# Redesigning a minibinder for a cyclophilin-like protein

The target is a cyclophilin TM1367-like domain-containing protein from Nitrososphaerota.

Target sequence: MRKAVSLEFSELHEKVIIELDDSQSPKTVRAIINNLPIKVTVNRWGDELYTDETPVKAGEENAKSVVSLLDVAYWPEGSALCFFYGLTPISKQGKILPYSPVNIIGRIMSKPTANIQEFLKSVEKTHVSNKVPVTLSQL

Starting binder: NPGETRAERRRRFLFAIMDAFQELAEEGLSFEEILTEIRRRVEASGDEEYLSVYEEFSAEVRKRQ

Modelled complex:
């Protein structure tokens, strides 16, 4: 099953389309859908965006220690969503390495209005003293 | 923070360590220099829970090396 959802960065006036895909982590994807809309904040870690704790509770489900560009994942250790726009600070040899294993739940299907690096910089600038609110919701 | 659970406090510490790691990497420190500096900051806090989170973080990221 594949389902399009929106990730809205209200303070940045950006809206990103995510395609949820249950092929790798069907229980995790179902739990995410059952909790929509999800209102959290995001942090930046290199070219990864990750959220504060979500209400979604799920264990590892075919979890990966290496991910692909534009993957969307659920991170069990942080109970968080992760959006991989590029390398993390611990990445090596061009491999995108999450902090700890993550369940792949889908892909980023649209790019922000700004180019990716400008978008990531705006997230970081907003994050300095405030949290960056996002809403994941059904289309 | 009053009302903060232990799990929430540990997650806040983890996220603080991740922020510091990124900051120091952007300054050009090596992997080992980064972990050493973060440990120094964590030990200076005097918080045993924070140190516990650092030890777990350090172990996890070393698996990637």
């Amino acid at each position: 099953m594949r389902k399009a959802v929106s990730l809205e960065f209200s303070e940045l006036h950006e809206k990103v389309i995510i395609e949820l895909d249950d092929s790798q982590s069907p229980k995790t994807v179902r739990a995410i859908i059952n909790n929509l809309p999800i209102k959290v904040t995001v942090n930046r870690w290199g070219d990864e965006l990750y959220t504060d704790e979500t209400p979604v509770k799920a264990g590892e489900e075919n979890a990966k220690s290496v991910v692909s560009l534009l993957d969307v994942a659920y991170w069990p250790e942080g109970s968080a969503l992760c959006f991989f726009y590029g390398l993390t600070p611990i990445s090596k040899q061009g491999k995108i390495l999450p902090y700890s294993p993550v369940n792949i739940i889908g892909r980023i299907m649209s790019k922000p209005t700004a180019n990716i690096q400008e978008f990531l910089k705006s997230v970081e600038k907003t994050h300095v003293s405030n949290k960056v609110p996002v809403t994941l919701s059904q289309l | 923070n009053p009302g903060e659970t232990r799990a929430e406090r540990r997650r806040r510490f983890l996220f603080a360590i991740m922020d510091a790691f990124q900051e120091l990497a952007e300054e050009g420190l090596s992997f080992e220099e980064i972990l050493t500096e973060i440990r120094r900051r964590v030990e200076a806090s005097g918080d045993e829970e924070y140190l516990s989170v650092y030890e777990e973080f350090s172990a996890e990221v070393r698996k990637r090396q």

All structures and binding outcomes here are computed, and none has been measured in the lab.

1. The first variant changes the binder's Glu8 to Phe, Arg11 to Thr and Phe21 to Met. Glu8 sits near the target's Glu53, Arg11 forms a salt bridge with that glutamate, and Phe21 rests on the target's Pro89 and Ile90. Carrying these mutations, the binder is predicted to bind far worse than the starting design. No reliable complex emerges. Losing the salt bridge or the aromatic ring could be responsible.

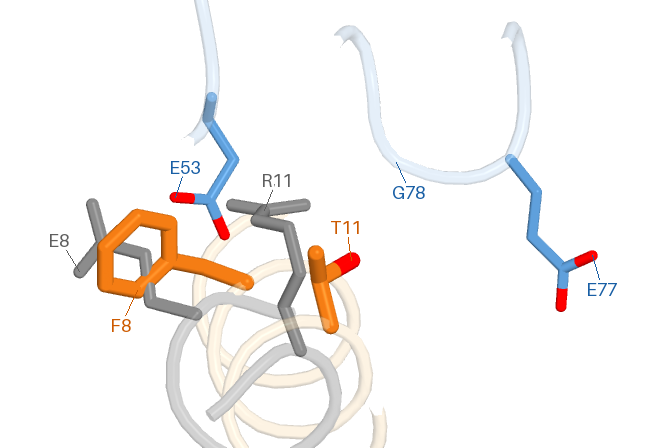
Arg11 to Thr and Glu8 to Phe near the target's Glu53, Glu77 and Gly78, with old side chains gray, new ones orange and target residues blue. Only one of the repeated predictions is pictured each time, with dashes for its possible hydrogen bonds; the description keeps to bonds found in a majority of the models.

2. Next come Phe15 to Asp, Gln22 to Asn and Gln65 to Tyr. Phe15 lies against the target's Tyr50, Asp52 and Trp75, Gln22 against its Trp45, and Gln65 makes a backbone hydrogen bond to its Lys92. Under these mutations, predicted binding is worse. Asp15 bonds to the target's Tyr50 and Lys131, but the packing at 15 and 22 disappears, as do the Lys92 bond and Arg11's salt bridge. The new polar contacts apparently cannot compensate.

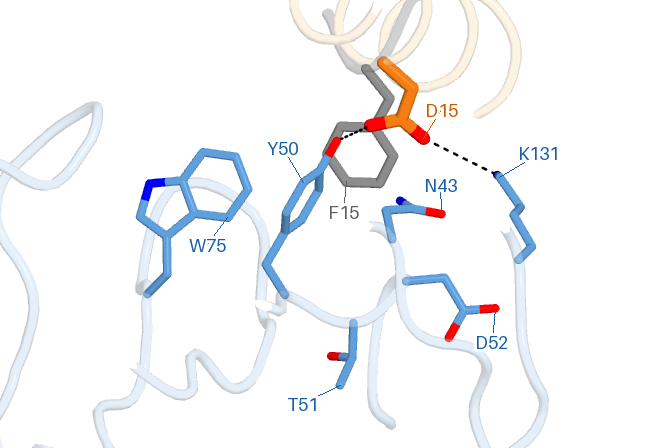
Phe15 to Asp among the target's Tyr50, Asp52, Trp75 and Lys131.

3. Glu56 to Ser removes a negative charge in the binder's third helix, near the target's Glu77. Following this mutation, the target is expected to be bound far worse than by the starting design. The complex cannot be modelled confidently, a result the contacts do not explain.

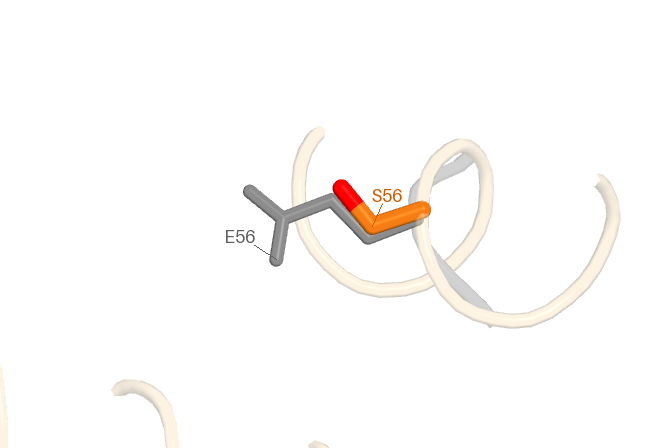
Glu56 to Ser, with no target residue close enough to draw.

4. Ala7 to Glu and Glu8 to Gln both fall in the first helix. Ala7 has no consistent target contact, while Glu8 faces a like charge in the target's Glu53. This form is predicted to perform better and becomes the best design so far. Glu7 stays out of the interface, Gln8 grazes Glu53, and Arg11 gains a hydrogen bond to the backbone of the target's Gly78. Reduced repulsion may help, though neither mutation is tested alone.

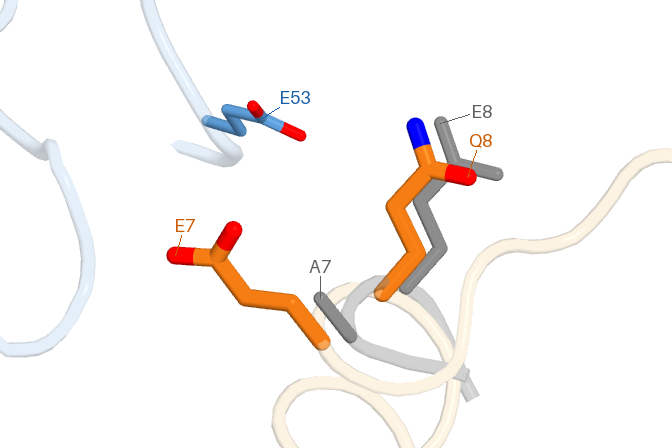
Glu8 to Gln and Ala7 to Glu near the target's Glu53.

5. Phe57 to Ile replaces a third-helix ring that leans on the target's Tyr99. With it, the binder's predicted binding is far worse than that of the best design so far. Ile57 still meets Tyr99, and the binder's Leu14 and Met18 add contacts there, but Arg11 slips off the target's Gly78 and Phe21 off its Pro89. The smaller, branched side chain may change how the helices sit.

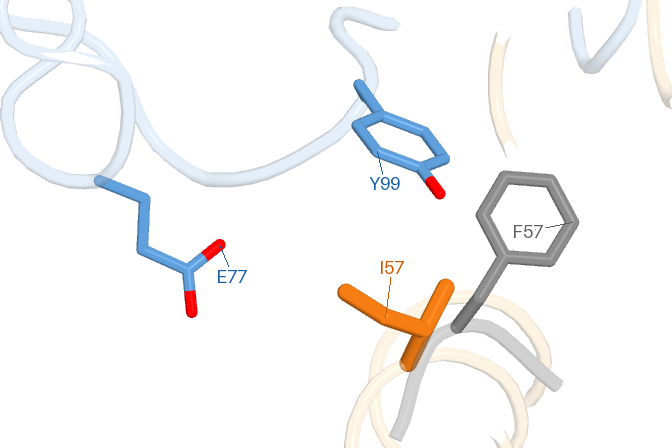
Phe57 to Ile beside the target's Glu77 and Tyr99.

6. This variant combines Phe21 to Tyr, Phe57 to Trp and Glu60 to Gln. Phe21 covers the target's Pro89 and Ile90, Phe57 and Glu60 both touch its Tyr99, and Glu60 also reaches its Ser100. Modelled binding is far worse, with no dependable placement of the binder. Either enlarged ring might crowd the interface, but the effects cannot be separated.

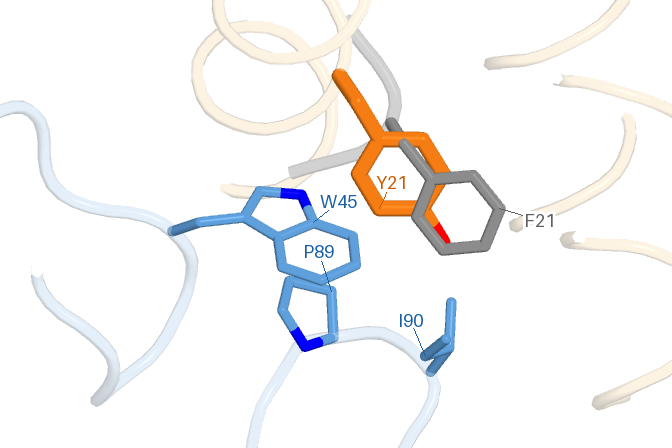
Phe21 to Tyr near the target's Trp45, Pro89 and Ile90.

7. Gln8 returns to Glu, alongside Leu14 to Met and Gln22 to Val. Gln8 skims the target's Glu53, Leu14 nestles against its Trp75, Glu77 and Tyr99, and Gln22 lies on its Trp45 while bonding to its Gly46 backbone. The target is predicted to be bound far worse, and no convincing complex forms. Valine cannot make that side-chain hydrogen bond, one possible cause alongside the restored charge and altered packing at 14.

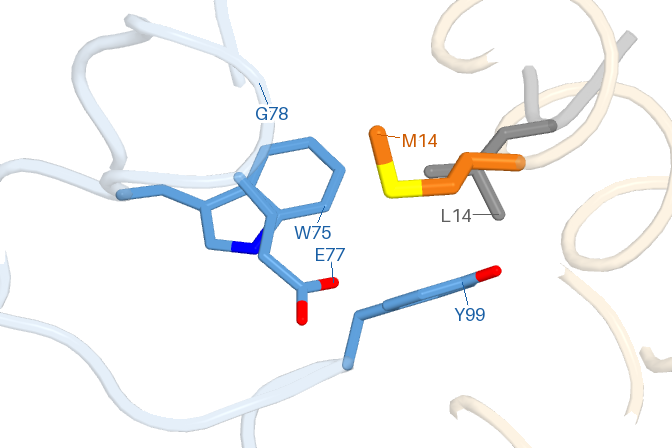
Leu14 to Met among the target's Trp75, Glu77, Gly78 and Tyr99.

8. Phe57 to Leu is paired with Arg64 to Lys. Phe57 contacts the target's Tyr99, while Arg64 stretches over its Ile90 and Leu97 and hydrogen-bonds to the backbone of that loop. Against the target, this form is expected to perform far worse, and its placement is uncertain. Given the isoleucine result, losing the ring at 57 is the likelier cause.

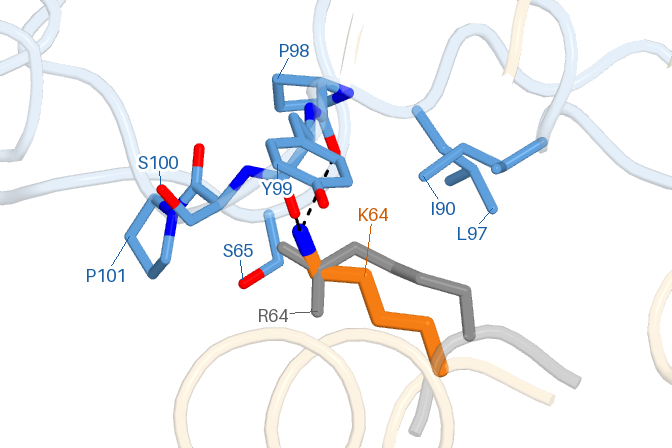
Arg64 to Lys beside the target's Ile90, Leu97, Pro98 and Tyr99.

9. Met18 to Ile alters a first-helix residue lodged among the target's Trp45, Tyr50 and Trp75, with a backbone hydrogen bond to Trp45. Carrying it, the binder is predicted to bind far worse, without a trustworthy bound structure. Methionine's long, flexible chain probably fits between these rings in a way branched isoleucine cannot.

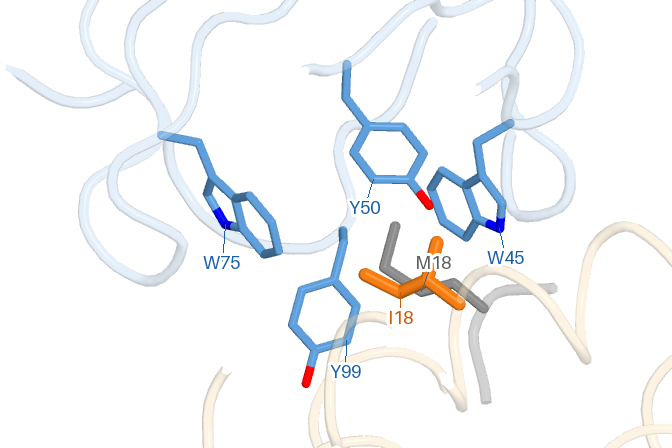
Met18 to Ile among the target's Trp45, Tyr50, Trp75 and Tyr99.

10. Gln22 to His changes the residue that lies on the target's Trp45 and bonds to its Gly46 backbone. Under this mutation, predicted binding is far better, making this the best design so far. His22 keeps the hydrogen bond and spreads across the target's Arg44, Trp45 and Gly46. A flat, polar ring seems to suit a site offering both an aromatic surface and exposed backbone.

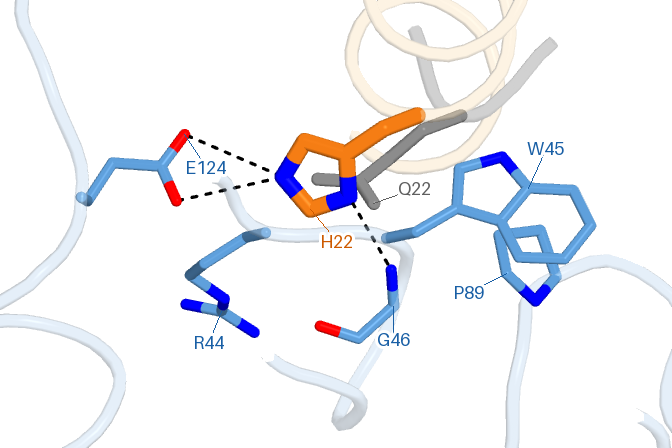
Gln22 to His beside the target's Arg44, Trp45, Gly46 and Glu124.

11. Now come Phe15 to His, Glu56 to Ser and Glu60 to Gln. Phe15 touches the target's Tyr50, Asp52, Trp75 and Gly78, Glu56 only brushes its Tyr99, and Glu60 rests on its Tyr99 and Ser100. The target is expected to be bound better, and all three mutations join the best design so far. His15 stays on Tyr50 and hydrogen-bonds to Asp52, while Gln60 bonds to the Tyr99 backbone. These bonds, or shedding negative charge near an acidic surface, may explain the gain. Ser56, so costly alone in the starting design, is accommodated here.

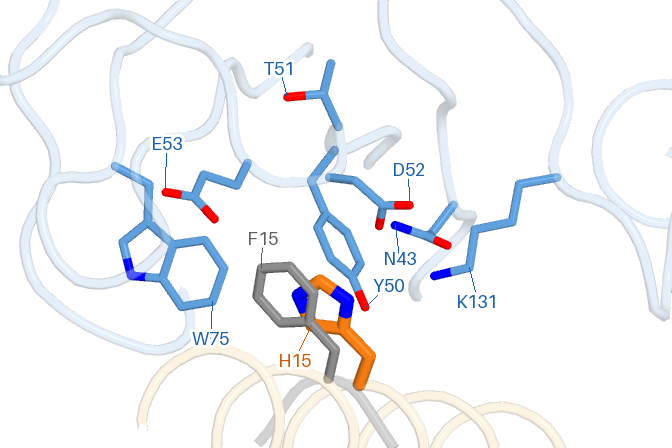
Phe15 to His near the target's Tyr50, Asp52 and Trp75.

12. Glu26 to Asp accompanies Val61 to Ser. Glu26 sits near the target's Glu124, and Val61 presses on its Ile90 and Tyr99. This form is predicted to perform worse than the best design so far. Asp26 retains the like-charge pairing, while Ser61 hardly reaches either of valine's partners, suggesting that lost hydrophobic packing is the cost.

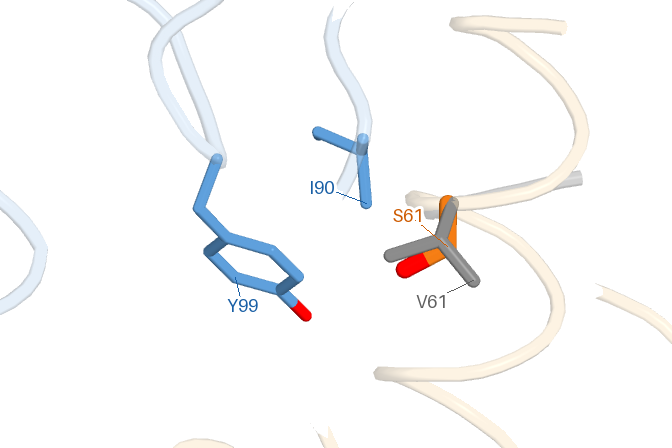
Val61 to Ser beside the target's Ile90 and Tyr99.

13. This variant makes Gln8 to Lys, Leu14 to Lys and His22 to Leu. Gln8 grazes the target's Glu53, Leu14 sits on its Trp75 and Tyr99, and His22 covers its Arg44 to Gly46, now also bonding to its Glu124. The binder is predicted to bind far worse and finds no reliable position. Placing a charge at 14 or removing histidine's ring and hydrogen bonds could each be to blame.

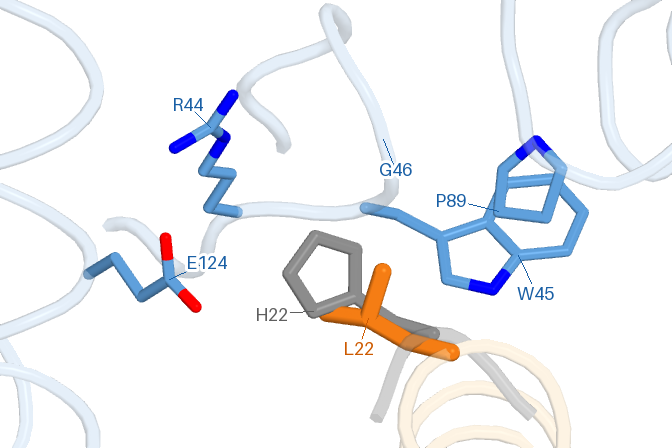
His22 to Leu near the target's Arg44, Trp45, Gly46 and Glu124.

14. Gln8 to Met changes a residue in only glancing contact with the target's Glu53. Predicted binding is essentially unaffected, and the best design so far keeps Gln8. Methionine touches Glu53 just as lightly, so this peripheral position seems not to need an amide.

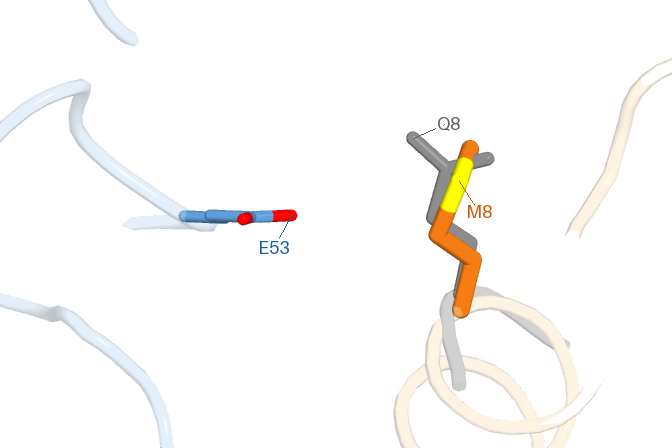
Gln8 to Met near the target's Glu53.

15. Gln8 to Met, again beside the target's Glu53, is combined with Leu14 to Ser, which replaces the leucine on its Trp75 and Tyr99. Following these mutations, the target is expected to be bound far worse. Ser14 still touches both rings and hydrogen-bonds to the target's Glu77 and Tyr99, but His15 and Gln60 lose their hydrogen bonds. Since Met8 alone makes little difference, the loss points to serine, which probably fills the space poorly.

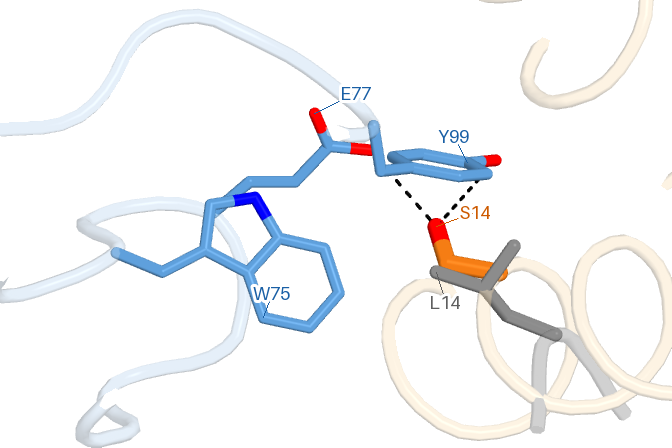
Leu14 to Ser among the target's Trp75, Glu77 and Tyr99.

16. Gln60 to Arg is paired with Arg64 to Leu. Gln60 bonds to the backbone of the target's Tyr99, and Arg64 to that of its Ser65 and Pro98. In the prediction, this form performs on a par with the best design so far and is not kept. Arg60 gains a salt bridge to the target's Glu77 and a hydrogen bond to its Ser100, while Leu64 makes only faint contacts. Gains and losses may cancel.

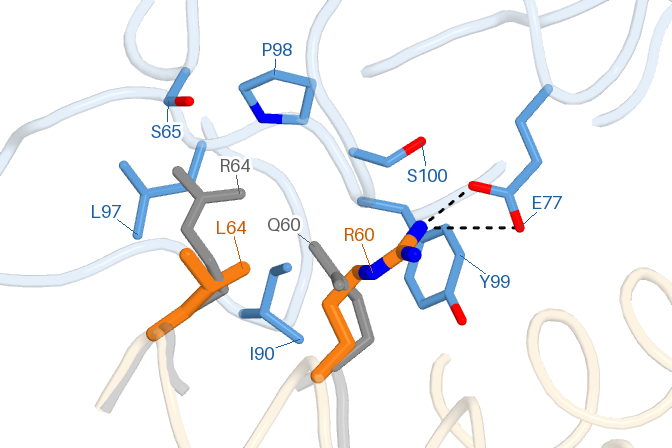
Arg64 to Leu and Gln60 to Arg near the target's Ser65, Glu77, Pro98, Tyr99 and Ser100.

17. Arg64 to Gln shortens a residue that bonds to the target's Ser65 and Pro98 and lies over its Ile90 and Leu97. Carrying it, the binder is predicted to bind like the best design so far, which stays unchanged. Gln64 preserves both backbone bonds and the Ile90 contact, so the positive charge appears dispensable.

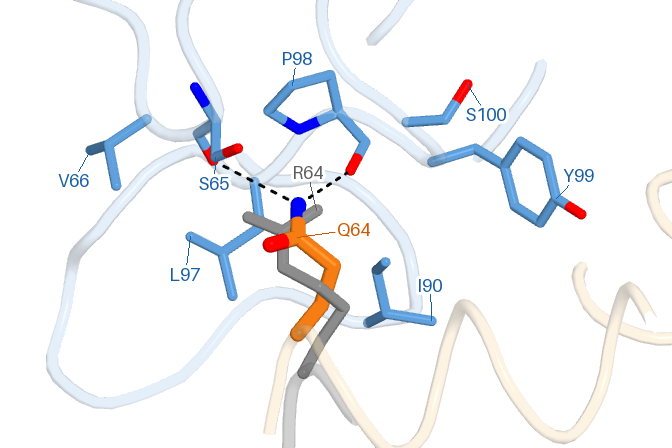
Arg64 to Gln near the target's Ser65, Ile90, Leu97 and Pro98.

The best design overall is variant 11, predicted to bind far better than the start. It carries Ala7 to Glu, Glu8 to Gln, Phe15 to His, Gln22 to His, Glu56 to Ser and Glu60 to Gln.

Final binder: NPGETREQRRRRFLHAIMDAFHELAEEGLSFEEILTEIRRRVEASGDEEYLSVYESFSAQVRKRQ

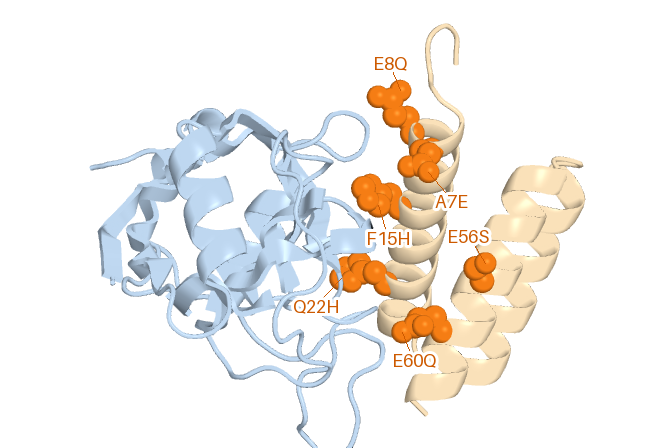
The final complex, with the target pale blue, the binder pale orange and side chains that differ from the start as orange spheres.

The predictions favor a binder with well-fitted hydrophobic side chains: Leu14 on the target's Trp75 and Tyr99, Met18 on its Trp45 and Tyr50, and Phe57 on its Tyr99. Phe21 and Val61 cover the target's Ile90 and appear worth keeping, though they are only changed alongside other residues.

Around this core, the predictions favor polar side chains that also pack. His22 against the target's Arg44 to Gly46 is the clearest single gain. The best design also has His15 at the target's Asp52, Gln60 at its Tyr99, and Arg11 paired with its Glu53. Binder positions 8 and 64 have more latitude, accepting methionine and glutamine respectively.

The predictions argue against isoleucine at 18 or 57 and, less directly, against acidic residues facing the target's Glu53 or Asp52. Above all, they discourage trading core packing for small polar residues, even ones that add hydrogen bonds.